Designing a minibinder for a phage head-tail connector protein

The target is a phage head-tail connector protein from Eubacteriales.

Target sequence: MDNLERLKLRTNEPDEAILEDCLESAKAAIMARRYPFQEWPEELESRYLDLQFRVALAIYNKQGGEFETAHTENGVSRSYGSEGIPQELLLEITPMGKVTN

Starting binder, 81 residues: LSLIFKKDKDSDEIKIFLDGEKIIFPAYPSPYAPEAEADANGYTIIIDFTKKNYYEITLEKDGKIIIVNIPKSKEEVTINN

Here is the predicted structure of the unmutated complex.
């Protein structure tokens, strides 16, 4: 079962584009911590695919709360940063050293 | 095995020269990055940042494991085995 299908089962979200956005945000958050000195590869390593799902679900659940808050403050836009991701998830990411010759 | 460890006092980077190959690691404090890893010259390299007074470097090649402890007080250490 891929991560989009996993998110569909865990949420009542009818818009797949919202779930795909959460998955891309999770991928970027993982890549930023995995590769502090390197260009990011095109694909996330298989060891981090389950983490991507858990991070995406955390992002989705935080967006729901932040969406409600933002809509009570007419026109206020809030950026969704890595601070919305539980620290225990971030600790699963091992930064990669850069080989330079 | 030739290992040269270099870290300037205020740097966020650790440099390791392993058998002539240069590797740059992040020197993040715990808890956000308790370790870092790389693959170089056939070694799998792991640096554990969690020890109080030293960096613990684990090197694995062909099933053999070498552990090197570098005092955090040192800016340069050379090991030749």
């Amino acid at each position: 079962m891929d991560n989009l299908e996993r998110l569909k089962l865990r949420t009542n979200e009818p818009d797949e584009a919202i779930l795909e956005d959460c998955l891309e945000s999770a991928k970027a958050a993982i890549m930023a911590r995995r590769y502090p000195f390197q260009e990011w590869p095109e694909e996330l390593e298989s060891r981090y695919l389950d983490l991507q799902f858990r991070v995406a679900l955390a992002i989705y659940n935080k967006q729901g709360g932040e969406f409600e808050t933002a809509h009570t403050e007419n026109g206020v836009s809030r950026s969704y940063g890595s601070e919305g991701i539980p620290q225990e998830l971030l600790l699963e990411i091992t930064p990669m050293g850069k080989v330079t010759n | 095995l030739s290992l040269i460890f270099k870290k300037d006092k205020d740097s966020d980077e650790i440099k390791i020269f392993l058998d002539g190959e240069k590797i740059i690691f992040p020197a993040y404090p715990s808890p956000y990055a308790p370790e870092a890893e790389a693959d170089a010259n056939g070694y799998t390299i792991i640096i554990d940042f969690t020890k109080k007074n030293y960096y613990e470097i684990t090197l694995e090649k062909d099933g053999k494991i070498i552990i090197v402890n570098i005092p955090k007080s040192k800016e340069e250490v050379t090991i030749n085995n």

Every structure and binding effect here comes from computation, not from measurement.

We begin with A33D, in a binder loop. The starting design has no reliable modelled position on the target, so we cannot say what the alanine touches. The calculation disfavors the mutation. The aspartate version is just as uncertainly placed, leaving no contacts to interpret, and we keep the starting sequence as the working design.

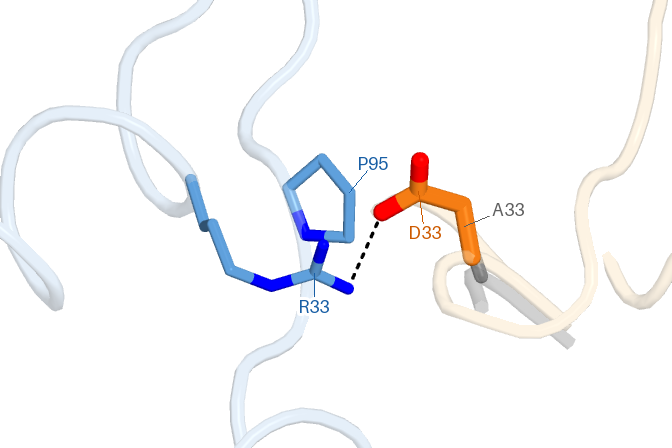
Binder mutation A33D near target R33 and P95, with the old side chain gray, the new one orange and target residues blue. In every panel, a dashed line is a polar contact in that particular model; a bond that most other predictions lack is treated as absent in the text.

The next design combines Y32Q, in the same loop, with A36M, in the binder's fourth strand. Neither original residue has known contacts. The predicted effect is negative. The placement remains uncertain, and we cannot assign the loss to either mutation.

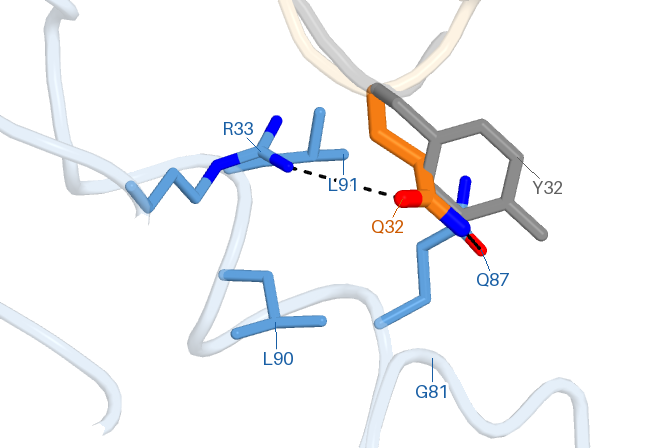
Binder mutation Y32Q with target R33, G81, Q87, L90 and L91.

Further along the fourth strand, D39Y replaces an aspartate whose partners are likewise unknown. This design is favored by the calculation. The binder now settles into a credible position, with its tyrosine against target M96. An aromatic ring probably suits that nonpolar methionine better than a carboxylate does. D39Y enters the working design.

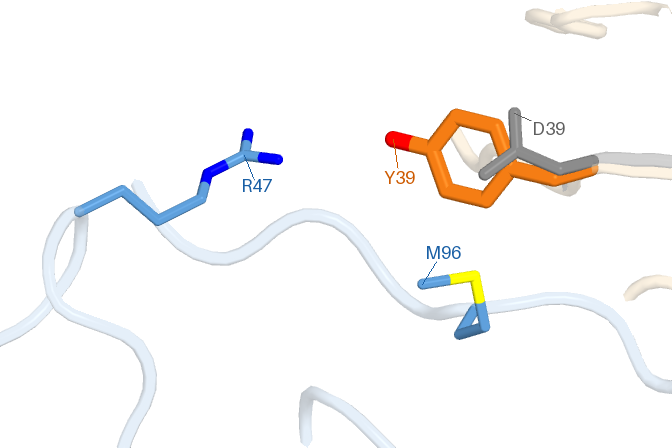
Binder mutation D39Y with target R47 and M96.

Back in the loop, binder A33 now rests on target P95, and we try A33L. The predicted effect is neutral. Leucine lies against the same proline, while binder A36 loses its contact there. The extra bulk seems to bring no net benefit, so the alanine stays.

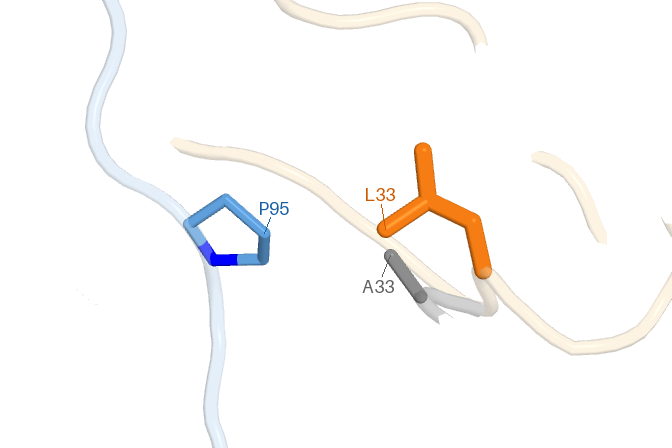
Binder mutation A33L with target P95.

F25L changes a phenylalanine in the binder's third strand that lies over target G97. The calculation rates the design about level with the working design. Leucine covers the glycine too, although binder A36 again parts from target P95. An aromatic ring appears unnecessary here, but with no gain we keep F25.

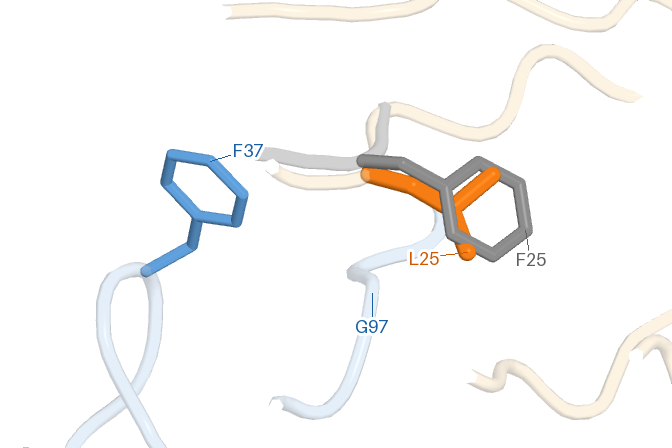
Binder mutation F25L with target F37 and G97.

Now we make K22T and E37D together. Binder K22, in the third strand, forms a backbone hydrogen bond with target T100. Binder E37, in the fourth, forms salt bridges with target R34 and R47, packs against T94 and M96, and hydrogen-bonds backbone to backbone with P95 and G97. The predicted effect is strongly positive.

Threonine keeps the backbone bond, and aspartate keeps everything except the M96 contact. Binder A40 gains target V99, while binder E13 and I24 leave target F37 and binder P26 leaves target P95. Perhaps the strands fit more comfortably, though this design alone cannot divide the credit. Both mutations are carried forward.

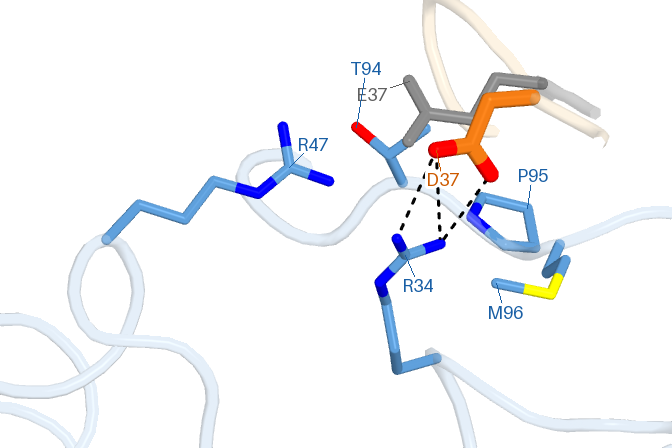
Binder mutation E37D with target R34, R47, T94, P95 and M96.

Binder E35, in the fourth strand, both hydrogen-bonds to target T94 and packs against it. We try E35Y, and the calculation disfavors it. Tyrosine only grazes target T94 and P95, the hydrogen bond disappears, and binder A36 slips off P95. The long, rigid ring probably cannot present its polar group where the threonine can use it.

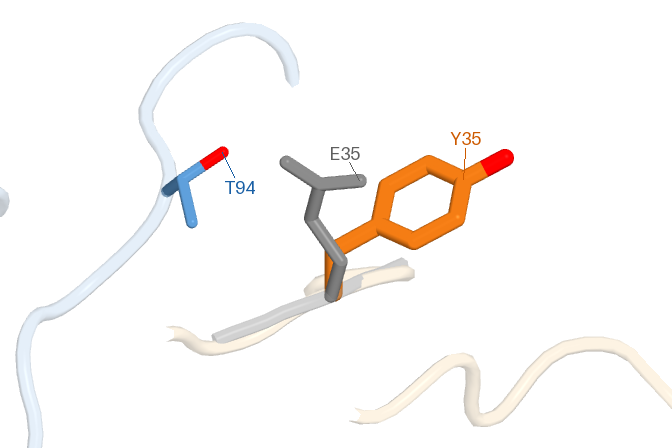
Binder mutation E35Y with target T94.

With T22K we return lysine to the third strand, where binder T22 pairs with the backbone of target T100. This design is strongly disfavored, so the threonine matters in its own right. The backbone bond survives, and only the contact between binder P34 and target L91 is lost, which hardly explains so large an effect. Threonine's branched side chain suits strands and may steady this one.

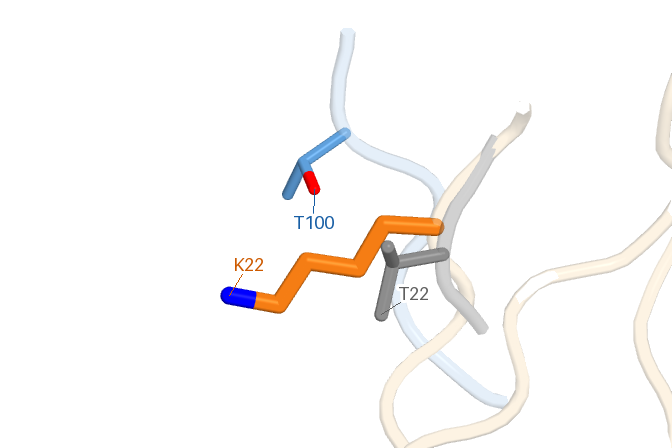
Binder mutation T22K with target T100.

Next door, binder I23 just brushes target K98 and V99, and the mutation is I23W. The predicted effect is negative. Tryptophan does pack against V99, and binder P26 and A38 pick up target P95 and G97, respectively. However, binder F25 loses G97 and A36 loses P95. The large ring may disturb the fit of the neighboring residues.

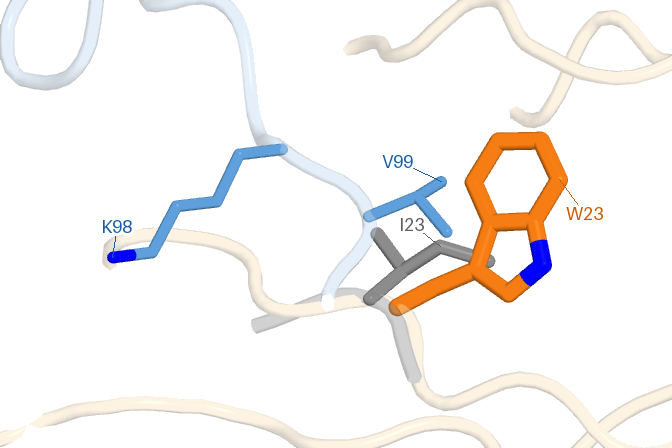
Binder mutation I23W with target K98 and V99.

In the fourth strand, the methyl group of binder A36 sits against target P95. For A36E, the predicted effect is strongly negative. The binder no longer has a dependable position on the target, so we cannot read off new contacts. A longer, charged side chain is plausibly hard to accommodate against the nonpolar proline.

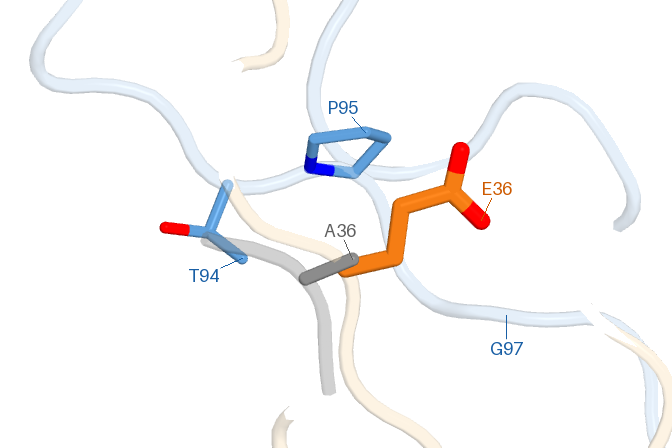
Binder mutation A36E with target T94, P95 and G97.

Y32D alters a binder loop tyrosine that makes only glancing contact with target R33 and L91. The calculation disfavors this design. The new residue gains a hydrogen bond to target R33 involving backbone atoms, so the contacts do not explain the loss. The tyrosine may help shape the loop, and we retain it.

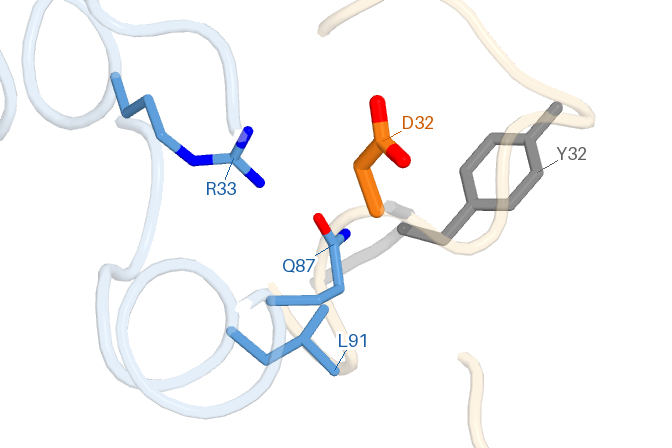
Binder mutation Y32D with target R33, Q87 and L91.

In the same loop, binder P34 leans on target L91, and we test P34M. The prediction is essentially unchanged. Methionine takes over the leucine contact, suggesting that a nonpolar side chain is enough and proline's rigidity is dispensable. The working design keeps P34.

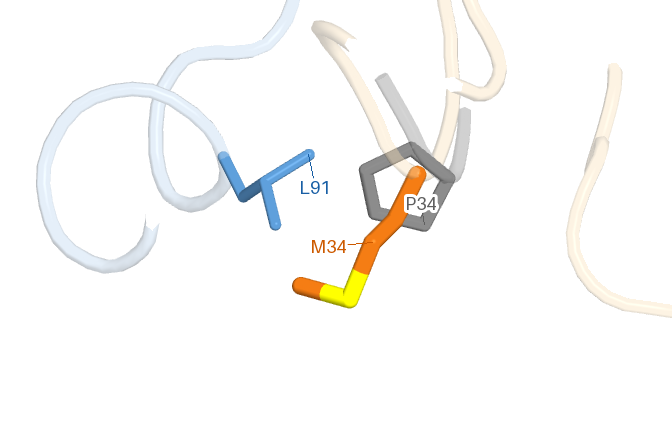
Binder mutation P34M with target L91.

We return to binder F25, the third-strand residue covering target G97, with F25A. This is strongly disfavored by the calculation. Alanine scarcely reaches target F37 or G97. Binder E13, I24 and P26 gain contacts, but binder P34 loses target L91 and binder A40 loses target V99. Since leucine was tolerated, the likely requirement is hydrophobic bulk: glycine has no side chain, so the binder must fill the space above it.

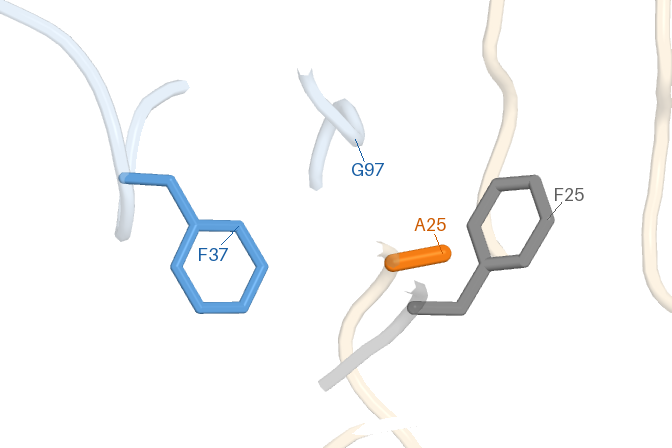
Binder mutation F25A with target F37 and G97.

A36W replaces the fourth-strand alanine that touches target P95. The predicted effect is large and negative. Tryptophan spreads across target P36, F37, P95 and M96, and binder Y32 and Y39 gain contacts with target R33 and R34, respectively. Meanwhile binder A33 leaves target P95, binder P34 leaves L91, and binder E35 loses its hydrogen bond to T94. Taken with the glutamate result, this suggests that position 36 needs to stay small.

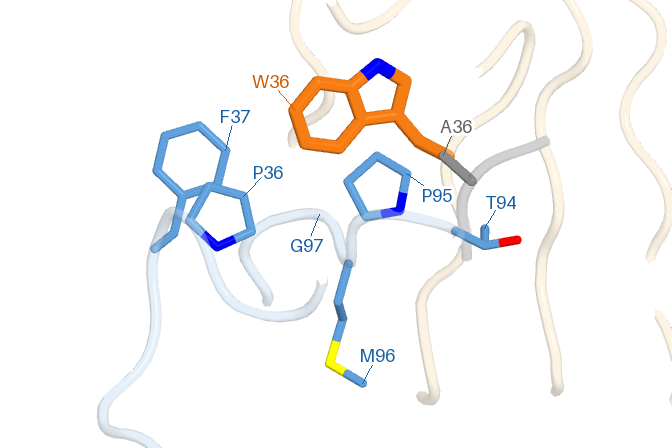
Binder mutation A36W with target P36, F37, T94, P95, M96 and G97.

Binder E21, in the third strand, lightly touches target V99, T100 and N101. We reverse its charge with E21K, and the calculation favors the design. Lysine packs against V99 and hydrogen-bonds to N101. Its long hydrocarbon stem and polar tip probably suit this pairing of a nonpolar and a polar neighbor. E21K joins the working design.

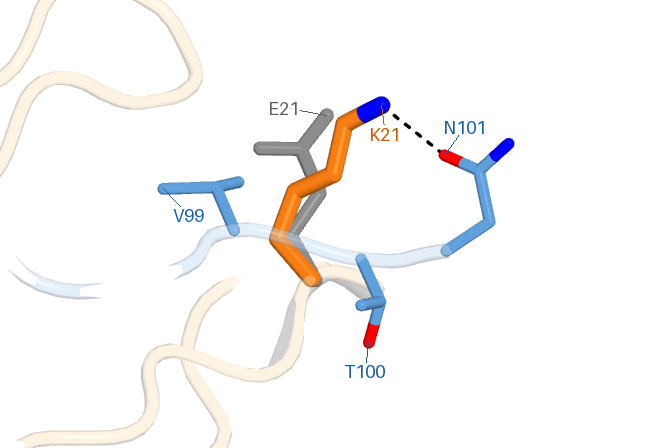
Binder mutation E21K with target V99, T100 and N101.

E35D shortens the binder's fourth-strand glutamate, which packs against target T94 and hydrogen-bonds to it. The predicted effect is negligible. Aspartate preserves both interactions, so the shorter reach is apparently sufficient. We keep the glutamate.

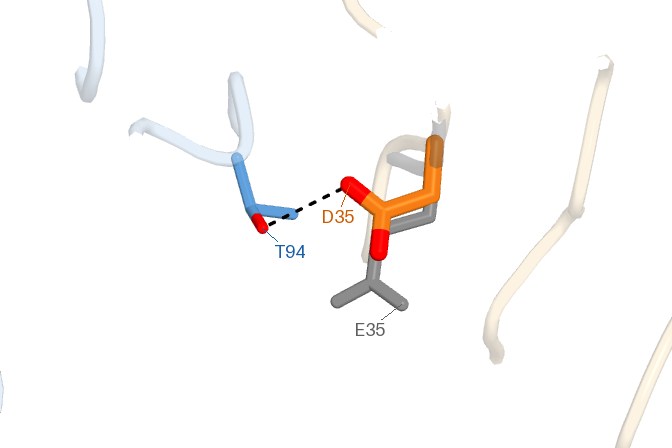
Binder mutation E35D with target T94.

E35N removes the charge from that same partner of target T94. The calculation shows no clear preference. Asparagine gives up the packing but keeps the hydrogen bond. Every residue tolerated here makes that bond, whereas tyrosine did not, so it probably matters more than charge. Again, E35 stays.

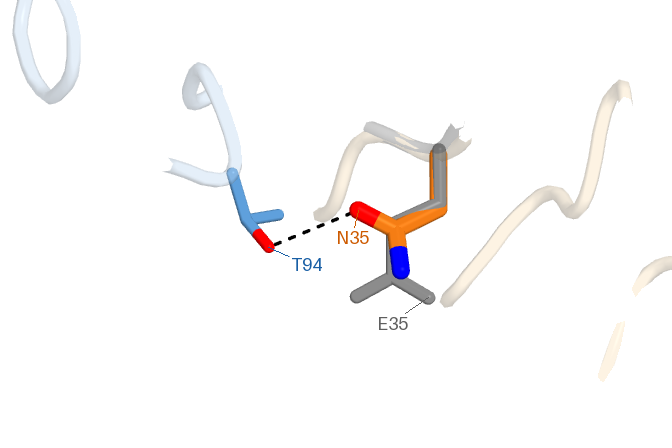
Binder mutation E35N with target T94.

D37E lengthens the binder's fourth-strand aspartate, which forms salt bridges with target R34 and R47, touches T94, and pairs with the backbone of P95 and G97. The design is strongly disfavored by the calculation. Glutamate keeps all of these and adds target M96, while binder I24 gains target K98, so the contacts alone do not account for the drop. The shorter aspartate may meet the arginines with less strain or less loss of flexibility. Like T22, it matters individually.

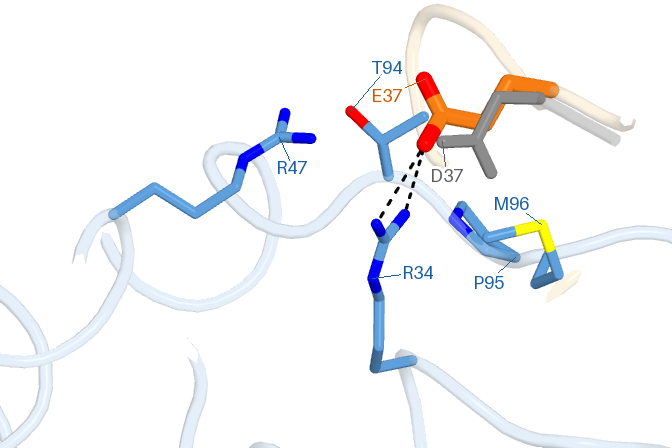
Binder mutation D37E with target R34, R47, T94, P95 and M96.

The best design overall therefore carries E21K, K22T, E37D and D39Y. The calculation strongly favors it over the start and models its interface with confidence.

Final sequence: LSLIFKKDKDSDEIKIFLDGKTIIFPAYPSPYAPEADAYANGYTIIIDFTKKNYYEITLEKDGKIIIVNIPKSKEEVTINN

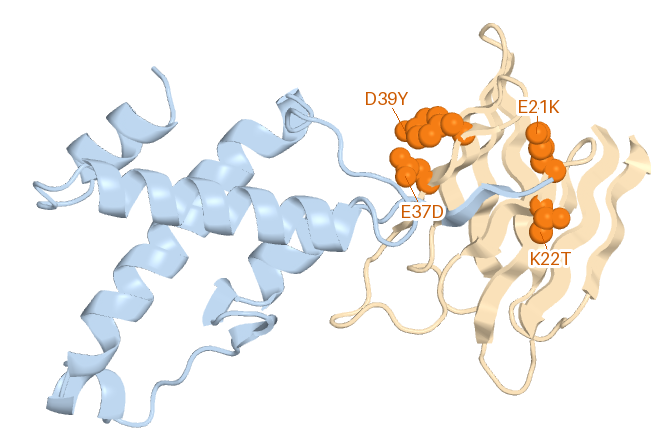
The whole final complex, with the target pale blue, the binder pale orange and the side chains that differ from the start as orange spheres.

So what does this target want? The predictions favor a binder that grips its C-terminal stretch, T94 to N101, through backbone pairing. Binder T22 and I24 bond to target T100 and K98, and binder D37 bonds to target P95 and G97. In the adjoining binder loop, S30 and P31 hydrogen-bond to target R33, and P31 also nestles against target Q87, L90 and L91, although neither position was varied.

Among the binder's side chains, the calculation prefers aspartate at 37, facing target R34 and R47, and threonine at 22. It favors a sizeable hydrophobic residue at 25 over target G97, a small alanine at 36 against P95, tyrosine at 39 on M96, and lysine at 21 beside V99 and N101. Position 35 accepts glutamate, aspartate or asparagine as a hydrogen-bond partner for target T94, and positions 33 and 34 tolerate the larger nonpolar residues tried.

The predictions argue against enlarging or charging binder position 36, shrinking 25 to alanine, and using glutamate at 37 or lysine at 22. They also disfavor tryptophan at 23, tyrosine at 35 and aspartate at 32. Several of these mutations add contacts and still lower the predicted binding, so choose a side chain for how well it fits rather than how much it touches.